# Recognition of an ABC transporter ATPase by a helical minibinder

An arginine stands among leucines on one helix of the target, its charged tip carried on a long hydrocarbon stem. It belongs to the ATPase component of an ABC-type antimicrobial peptide transport system from Actinomycetota, paired here with variants of a 69-residue minibinder.

Target sequence: MTDADLPAATDQQDVVIRLVAGHRVFDAERAAVHALRGASLAVRRGEFVAVMGPSGSGKSTLLNVIAGLERLDDGAVTLAGASLSELSEAALARLRRRHVGMVFQFFHLLDAMTVTENVLLAARLSGLPRRAATRRAHDLLDVLGLLERAEAMPAMLSGGERQRLAIARALANEPTVLLADEPTGALDSAGAAEILELFRRLHARGQTILLVTHDRQVAAGAQRIVLLRDGQLDGQAPGSPSGSALHAGLGDGRLDRLASPGTGTAAARPARPA

Starting binder sequence: SLFEAVQNKFAELKAKMPTSTEKEPIDALDDLEDELEKIGPDDPEVKILKDLTDLFKEEARQYYEDARQ

Folding the sequences together gives this model.
């Protein structure tokens, strides 16, 4: 992936994430670890992009730089139109609060709070009044199949249920982008499949998603796959070609079922006009 | 781990917030933030935990303002 593969600067209006020739180096005094080595990536509104790479390839560093949790040593990163290098730490935290939903391999749920409380807290902080925040949390829990668990503590949940709760929390602020770090890595194969299907349904409703993983089957669920190796983004591979963002419904939070394949093919259409 | 420490502090805060109008829960969050700063304010995990504690601290502050009126 090179700078030439990125959209021109004048076409940035629908680009949610733009990373240009990003460099990140750790421990320069002892032995430099080049976590990112000129990494470039653009994610457009409504895309579902997976970055696939092995352990140590720079996946978590890539997400951290994009989320403003780590600063680049060189290069540039823009999120939701804001150049991150120009923001203070307080401004970066405000940007994440408004624009970013984070999903982690090990959940990061507040175990002293109920299922509802974990989501309600994030909804209230996004600026919703108490009644609207309560409706938002209820609707997210309904969509994610957690209403019967609403008063449970996270410790009572399975790993798959915990991850659905983490996704509900990440969606509470209606984020511009959902960032996911190995979101199925702590789950068995059935739980992983359920979470991947959930990401595909979110994408079908127009949610912008950037996911990092080492698992090819998880990456194959994305609309587009980008390979990361030794801190470099190294070409693109096709993801799922059927990812559609045609449902541009705003703000209601209900997930429609993904369009199932019909029992047959699309009805025969007139021969191609070619 | 840092997340275990945060979980323990939130459990402590939750246990101290039955219906009290006192400011002890907010003081415990300030203590947690001080502990996180000792670890390293530039650590990405610390920043994530501060984002989470800021969410809780803001909600608790609003709760105590409502109770005082």
């Amino acid at each position: 992936m090179t700078d030439a593969d990125l959209p021109a600067a004048t076409d940035q209006q629908d680009v949610v994430i733009r990373l240009v020739a990003g460099h990140r180096v750790f421990d320069a005094e002892r032995a430099a670890v080049h976590a990112l080595r000129g990494a470039s990536l653009a994610v457009r509104r409504g895309e579902f992009v997976a970055v696939m790479g092995p352990s140590g390839s720079g996946k978590s560093t890539l997400l951290n730089v994009i989320a403003g949790l780590e600063r680049l040593d060189d290069g540039a990163v823009t999120l939701a139109g804001a150049s991150l290098s120009e923001l203070s730490e307080a401004a970066l935290a405000r940007l994440r609060r408004r624009h970013v939903g984070m999903v982690f391999q090990f959940f990061h749920l507040l175990d002293a709070m109920t299922v509802t409380e974990n989501v309600l807290l994030a909804a209230r902080l996004s600026g919703l009044p108490r009644r609207a925040a309560t409706r938002r949390a209820h609707d997210l829990l309904d969509v994610l199949g957690l209403l019967e668990r609403a008063e449970a503590m996270p410790a009572m949940l399975s790993g798959g249920e915990r991850q659905r709760l983490a996704i509900a929390r990440a969606l509470a602020n209606e984020p511009t982008v959902l960032l996911a770090d190995e979101p199925t890595g702590a789950l068995d194969s059935a739980g992983a499949a359920e979470i991947l299907e959930l990401f595909r349904r979110l994408h079908a409703r127009g949610q912008t998603i950037l996911l990092v993983t080492h698992d090819r089957q998880v990456a194959a669920g994305a609309q587009r796959i980008v390979l990361l190796r030794d801190g470099q983004l190294d070409g693109q591979a096709p993801g799922s070609p059927s990812g559609s963002a045609l449902h541009a419904g705003l703000g209601d939070g209900r997930l429609d079922r993904l369009a199932s394949p019909g029992t047959g093919t699309a009805a025969a259409r007139p021969a191609r006009p070619a | 781990s840092l997340f275990e420490a945060v979980q323990n502090k939130f459990a402590e805060l939750k246990a101290k917030m039955p219906t009290s109008t006192e400011k002890e829960p907010i003081d415990a969050l300030d203590d947690l933030e001080d502990e996180l700063e000792k670890i390293g304010p530039d650590d990405p995990e610390v920043k994530i935990l501060k984002d989470l504690t800021d969410l809780f601290k803001e909600e608790a502050r609003q709760y105590y303002e409502d109770a005082r009126q």

None of these binders has been made or assayed, and all structures and binding effects are predictions. Each variant is built on, and compared with, the working design, meaning the best one so far. Mutations always refer to the binder.

## The target's 108–113 loop and the helix beyond

Q7H+F10I+I48V leaves predicted binding essentially unchanged. The starting binder cannot be placed reliably on the target, so there are no earlier contacts to compare. In the variant, H7 on the binder's first helix hydrogen-bonds to the backbone of target L109 and D111, while I10 meets target M113. V48, on the third helix, rests against target L69 and F104. These plausible contacts bring no clear advantage, and the starting sequence remains the working design.

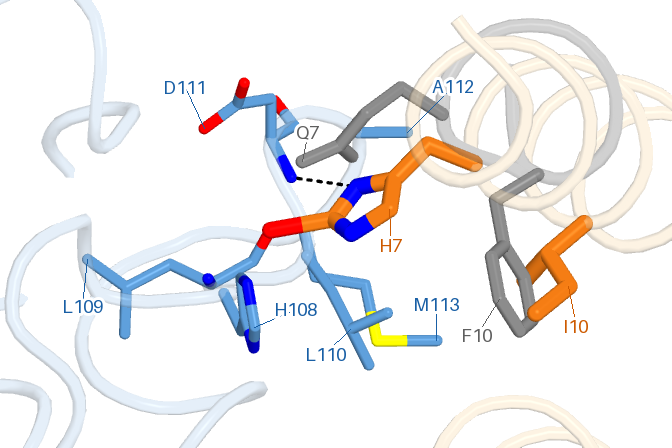
Q7H and F10I beside target H108 through M113, with old side chains in gray, new ones in orange and target residues in blue. Dashes in these pictures mark polar contacts in a single prediction; the text follows the consensus of the predictions, so the two can differ.

Q62F is expected to make a much stronger binder. The complex now has a well-defined arrangement, in which F62 on the third helix lies against target L121, R124 and L125. An aromatic ring can cover leucine side chains and an arginine stem more effectively than a polar glutamine, and this probably anchors the helix. The variant becomes the working design.

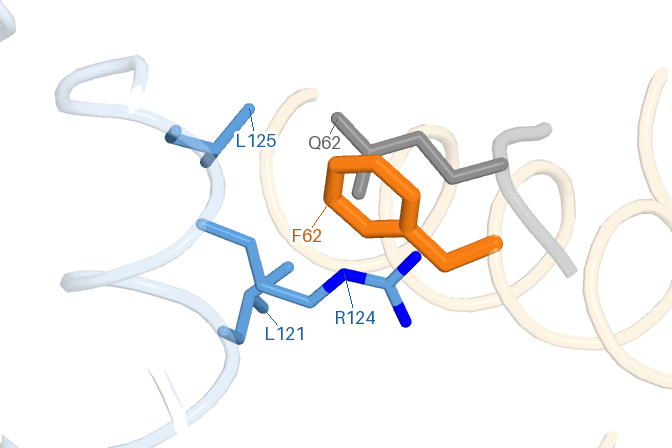
Q62F with target L121, R124 and L125, the old binder superimposed on the new pose.

## Around target R96, R97 and L69

D51E underperforms in silico by a wide margin. Either acid at this third-helix position forms a salt bridge with target R96. Elsewhere, binder D42 comes close to the like-charged target E89, and binder F62 trades target L121 for R130. The extra methylene may nudge the binder into a less favorable position, though the contacts do not fully explain so large a loss. The mutation is dropped.

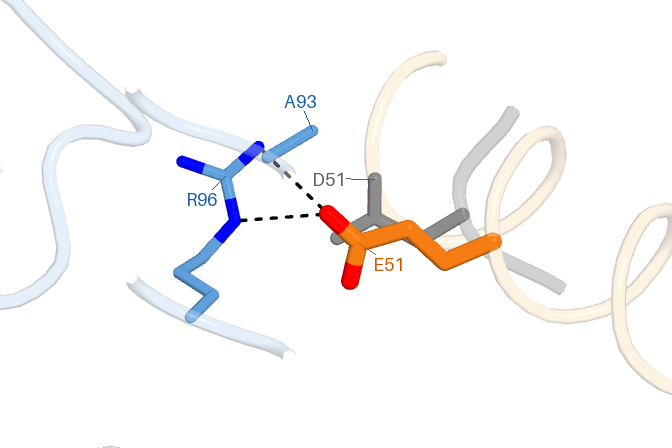
D51E near target A93 and R96.

With D54E, predicted binding stays about the same. The aspartate, a turn further along the helix, only grazes target R97, and the glutamate only grazes R97 and L125. Binder E58 gains a salt bridge to target R124, while binder F62 moves from target L121 to L120 and R130. Position 54 appears peripheral enough to accept either acid, and the working design keeps D54.

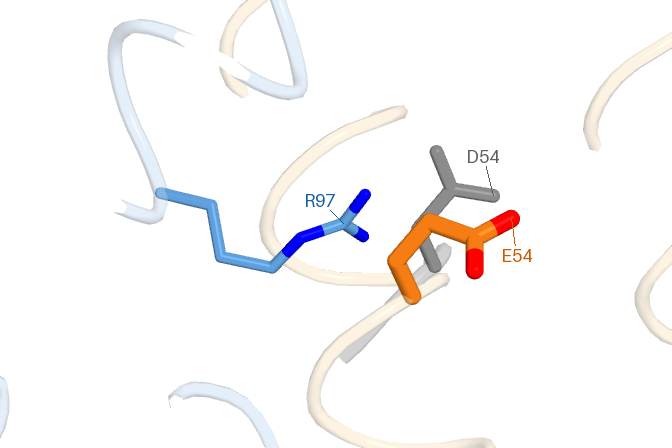
D54E next to target R97.

A11S+K14R+K47F sharply reduces predicted binding. Beforehand, binder A11 lightly brushes target A112, and binder K14 lies against A112 and pairs with target E117. On the third helix, K47 hydrogen-bonds to the backbone of target L69 and forms a salt bridge with target E89. The variant has no reliable placement, so its contacts cannot be read and the loss cannot be assigned to any one mutation. None is retained.

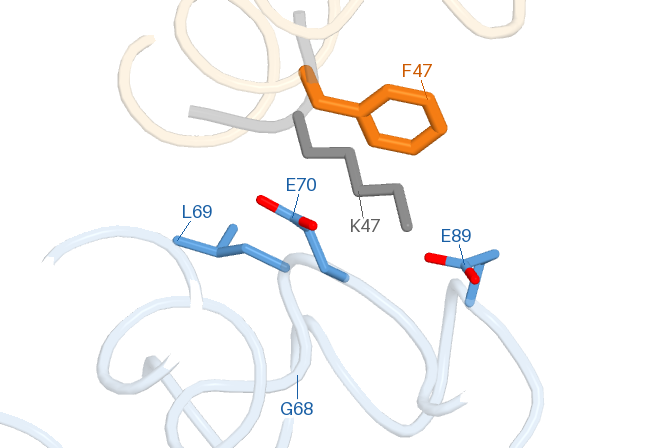
K47F among target G68, L69, E70 and E89, with the variant superimposed on the earlier design's pose.

## The target surface from L110 to R130

E59V performs about as well in silico as the working design. Both side chains reach from the third helix to target M113 and L121, and valine removes a negative charge from the vicinity of target E117. Binder E58 also gains a salt bridge with target R124, but binder K14 loses its bridge to E117 and binder L52 leaves target L110. The gains and losses may cancel, and E59 stays.

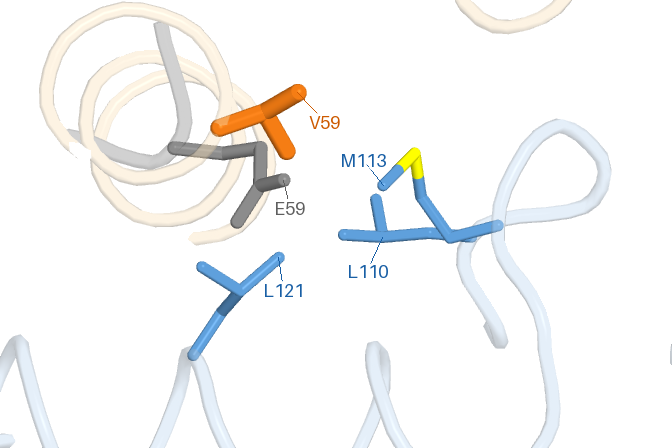
E59V with target L110, M113 and L121.

The D66Y variant is expected to be a weaker binder. Near the end of the third helix, D66 forms salt bridges with target R124 and R130, whereas tyrosine merely leans on R130. A neutral ring seems a poor exchange for a carboxylate between these positive charges, and the mutation is set aside.

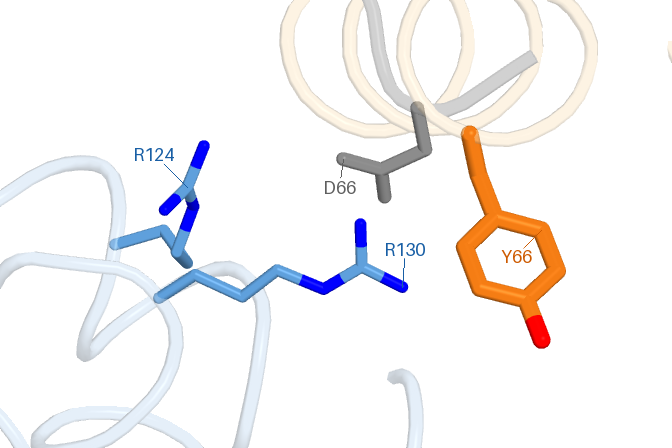
D66Y beside target R124 and R130.

L52K reduces predicted binding. The third-helix leucine makes a nonpolar contact with target L110. Lysine preserves that contact and adds a hydrogen bond to the backbone of target H108, but it also brings a positive charge near target R169. Repulsion, perhaps with the cost of partly burying a charge, probably outweighs the added bond. L52 is kept.

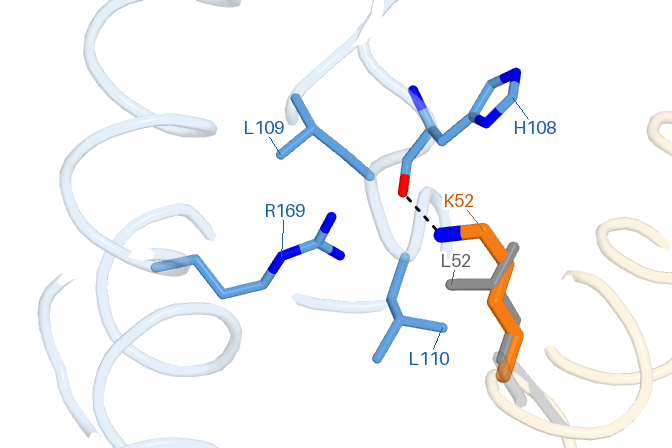
L52K among target H108, L109, L110 and R169.

## Along the binder's third helix

For D42N+F62L+E65Q, predicted binding is greatly reduced. Binder residue 42, in a loop, skims target L69 before and after, and residue 65 loses only a marginal contact with target R124. The conspicuous change is at 62, where leucine gives up target L121 and L125 and scarcely reaches R124. Loss of the ring is the likeliest cause, in keeping with Q62F, although the removal of negative charges may contribute. The working design stands.

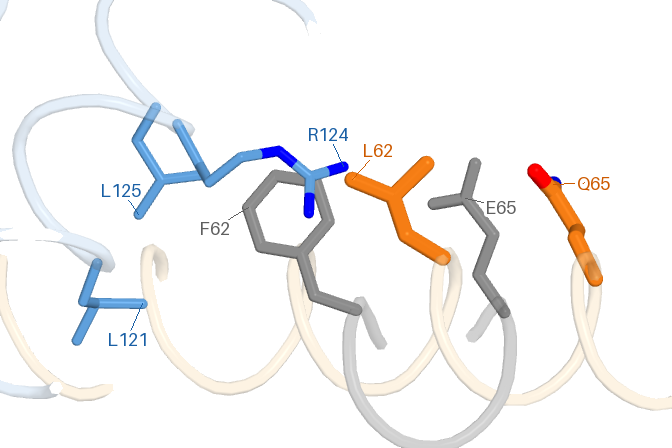
F62L and E65Q facing target L121, R124 and L125.

D51W outperforms the working design in silico. The salt bridge to target R96 gives way to an indole ring nestled against target L69, M102, F104 and R169. Nearby, binder D42 gains a salt bridge with target R24 and a contact with F26, while binder K47 loses its bonds to target L69 and E89. Covering this largely hydrophobic patch appears to be worth more than the ion pair that either acid provides. W51 is carried forward.

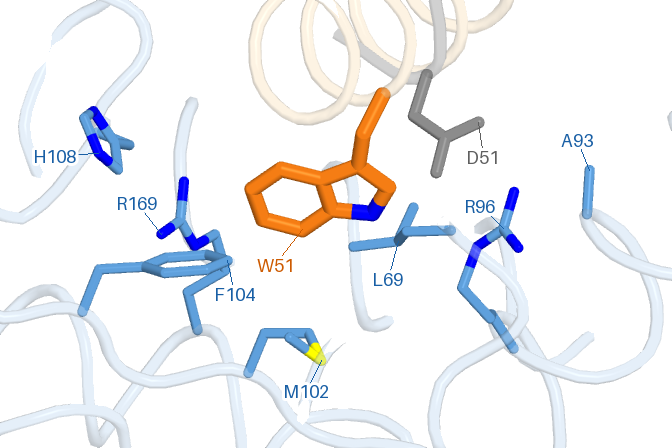
D51W surrounded by target L69, R96, M102, F104 and R169.

D66W lowers predicted binding. Tryptophan stays in contact with target R130 but forfeits the salt bridges to R124 and R130. The parallel with tyrosine suggests that this site favors negative charge over aromatic surface, so D66 remains.

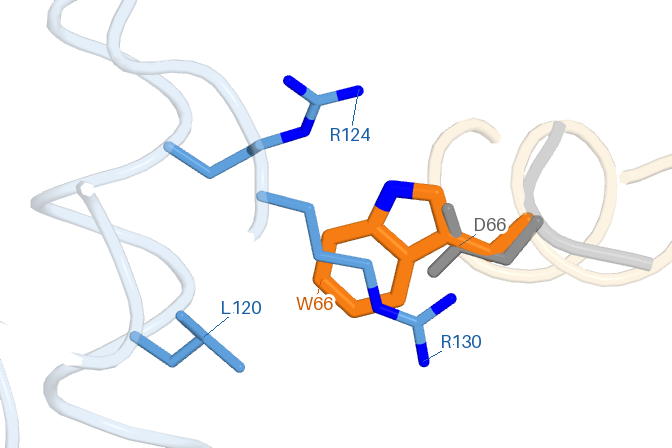
D66W with target L120, R124 and R130.

## The target's loops and its arginine pair

F3E+P25V+K47I is expected to give a stronger binder. On the first helix, E3 hydrogen-bonds to target H108, where phenylalanine simply rested. Residue 25, on the second helix, has no lasting contact with the target in either form. I47 keeps the lysine's contact with target E70 and adds L69, plausibly extending the nonpolar cluster around binder W51. Elsewhere, binder F56 gains target L110, and binder D54 loses a salt bridge to target R97. The individual contributions cannot be separated, and all three mutations enter the working design.

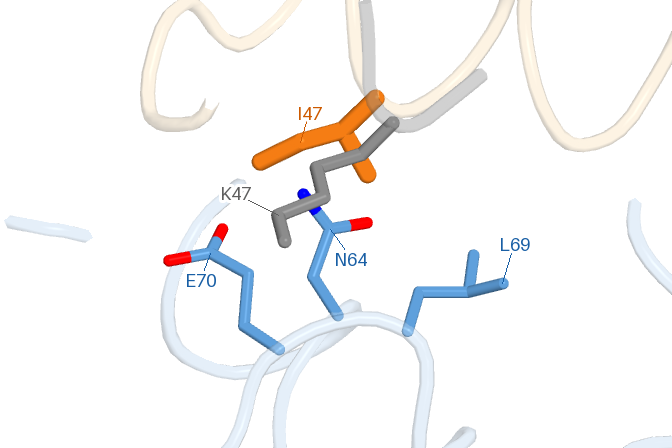
K47I near target N64, L69 and E70.

K14Y+I48L+E65M makes no appreciable difference to predicted binding. Y14 replaces the lysine's salt bridge to target E117 with a hydrogen bond, loses the bond to the backbone of target A112 and adds contact with M113. Binder residue 48 meets target F104 and H108 as either isomer, and residue 65 remains at the fringe of target R124. The exchanges seem roughly even, and none is adopted.

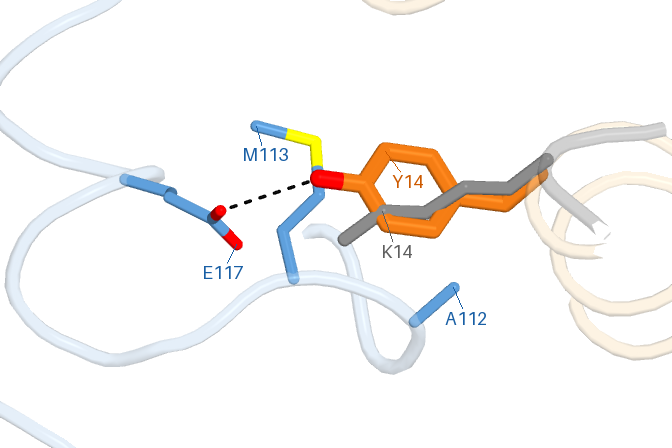
K14Y beside target A112, M113 and E117.

F10P+L52S+D66E underperforms in silico. P10 loses the phenylalanine's contact with target L110, S52 hardly reaches the target H108 and L110 that leucine covered, and binder E3 loses its hydrogen bond to H108. E66 preserves the salt bridges with target R124 and R130. Lost nonpolar contact, or proline distorting the first helix, is therefore the more likely cause, though no mutation is isolated. The variant is not kept.

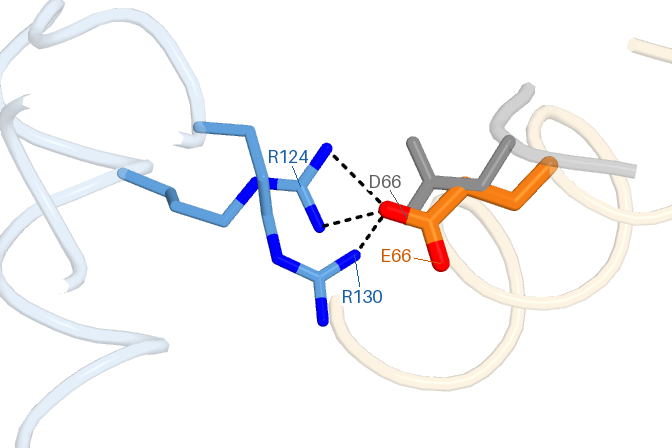
D66E with target R124 and R130.

## The assembled interface

The best design in the series carries F3E+P25V+K47I+D51W+Q62F. It is expected to be a far stronger binder than the starting sequence, and its interface is modelled with confidence.

Final binder sequence: SLEEAVQNKFAELKAKMPTSTEKEVIDALDDLEDELEKIGPDDPEVIILKWLTDLFKEEARFYYEDARQ

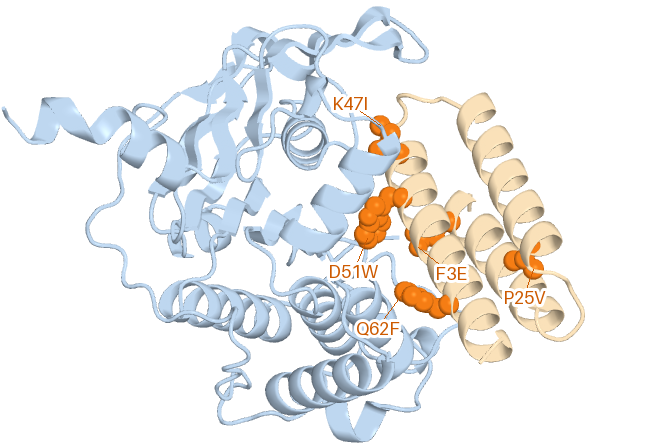
The whole final complex, with the target in pale blue, the binder in pale orange and side chains that differ from the start as orange spheres.

The predictions favor a third helix with large aromatic side chains at positions 51 and 62, each supported by a single-mutation comparison. F62 covers target L121, R124 and L125, and W51 covers target L69, M102, F104 and R169. Nonpolar binder residues at 47, 48, 52 and 56 continue this face, and an acid at 66 pairs with target R124 and R130. Polar contacts border it, though their separate value is untested: binder E3, Q7 and K14 bond to the target's 108–113 loop, and binder D42 pairs with target R24.

The models tolerate glutamate at binder position 54 and valine at 59. They disfavor glutamate at 51, lysine at 52 near target R169, and aromatic replacements for the acid at 66. On the less direct evidence of combined mutations, they also argue against proline at 10 and against shrinking the hydrophobic side chains at 52 and 62.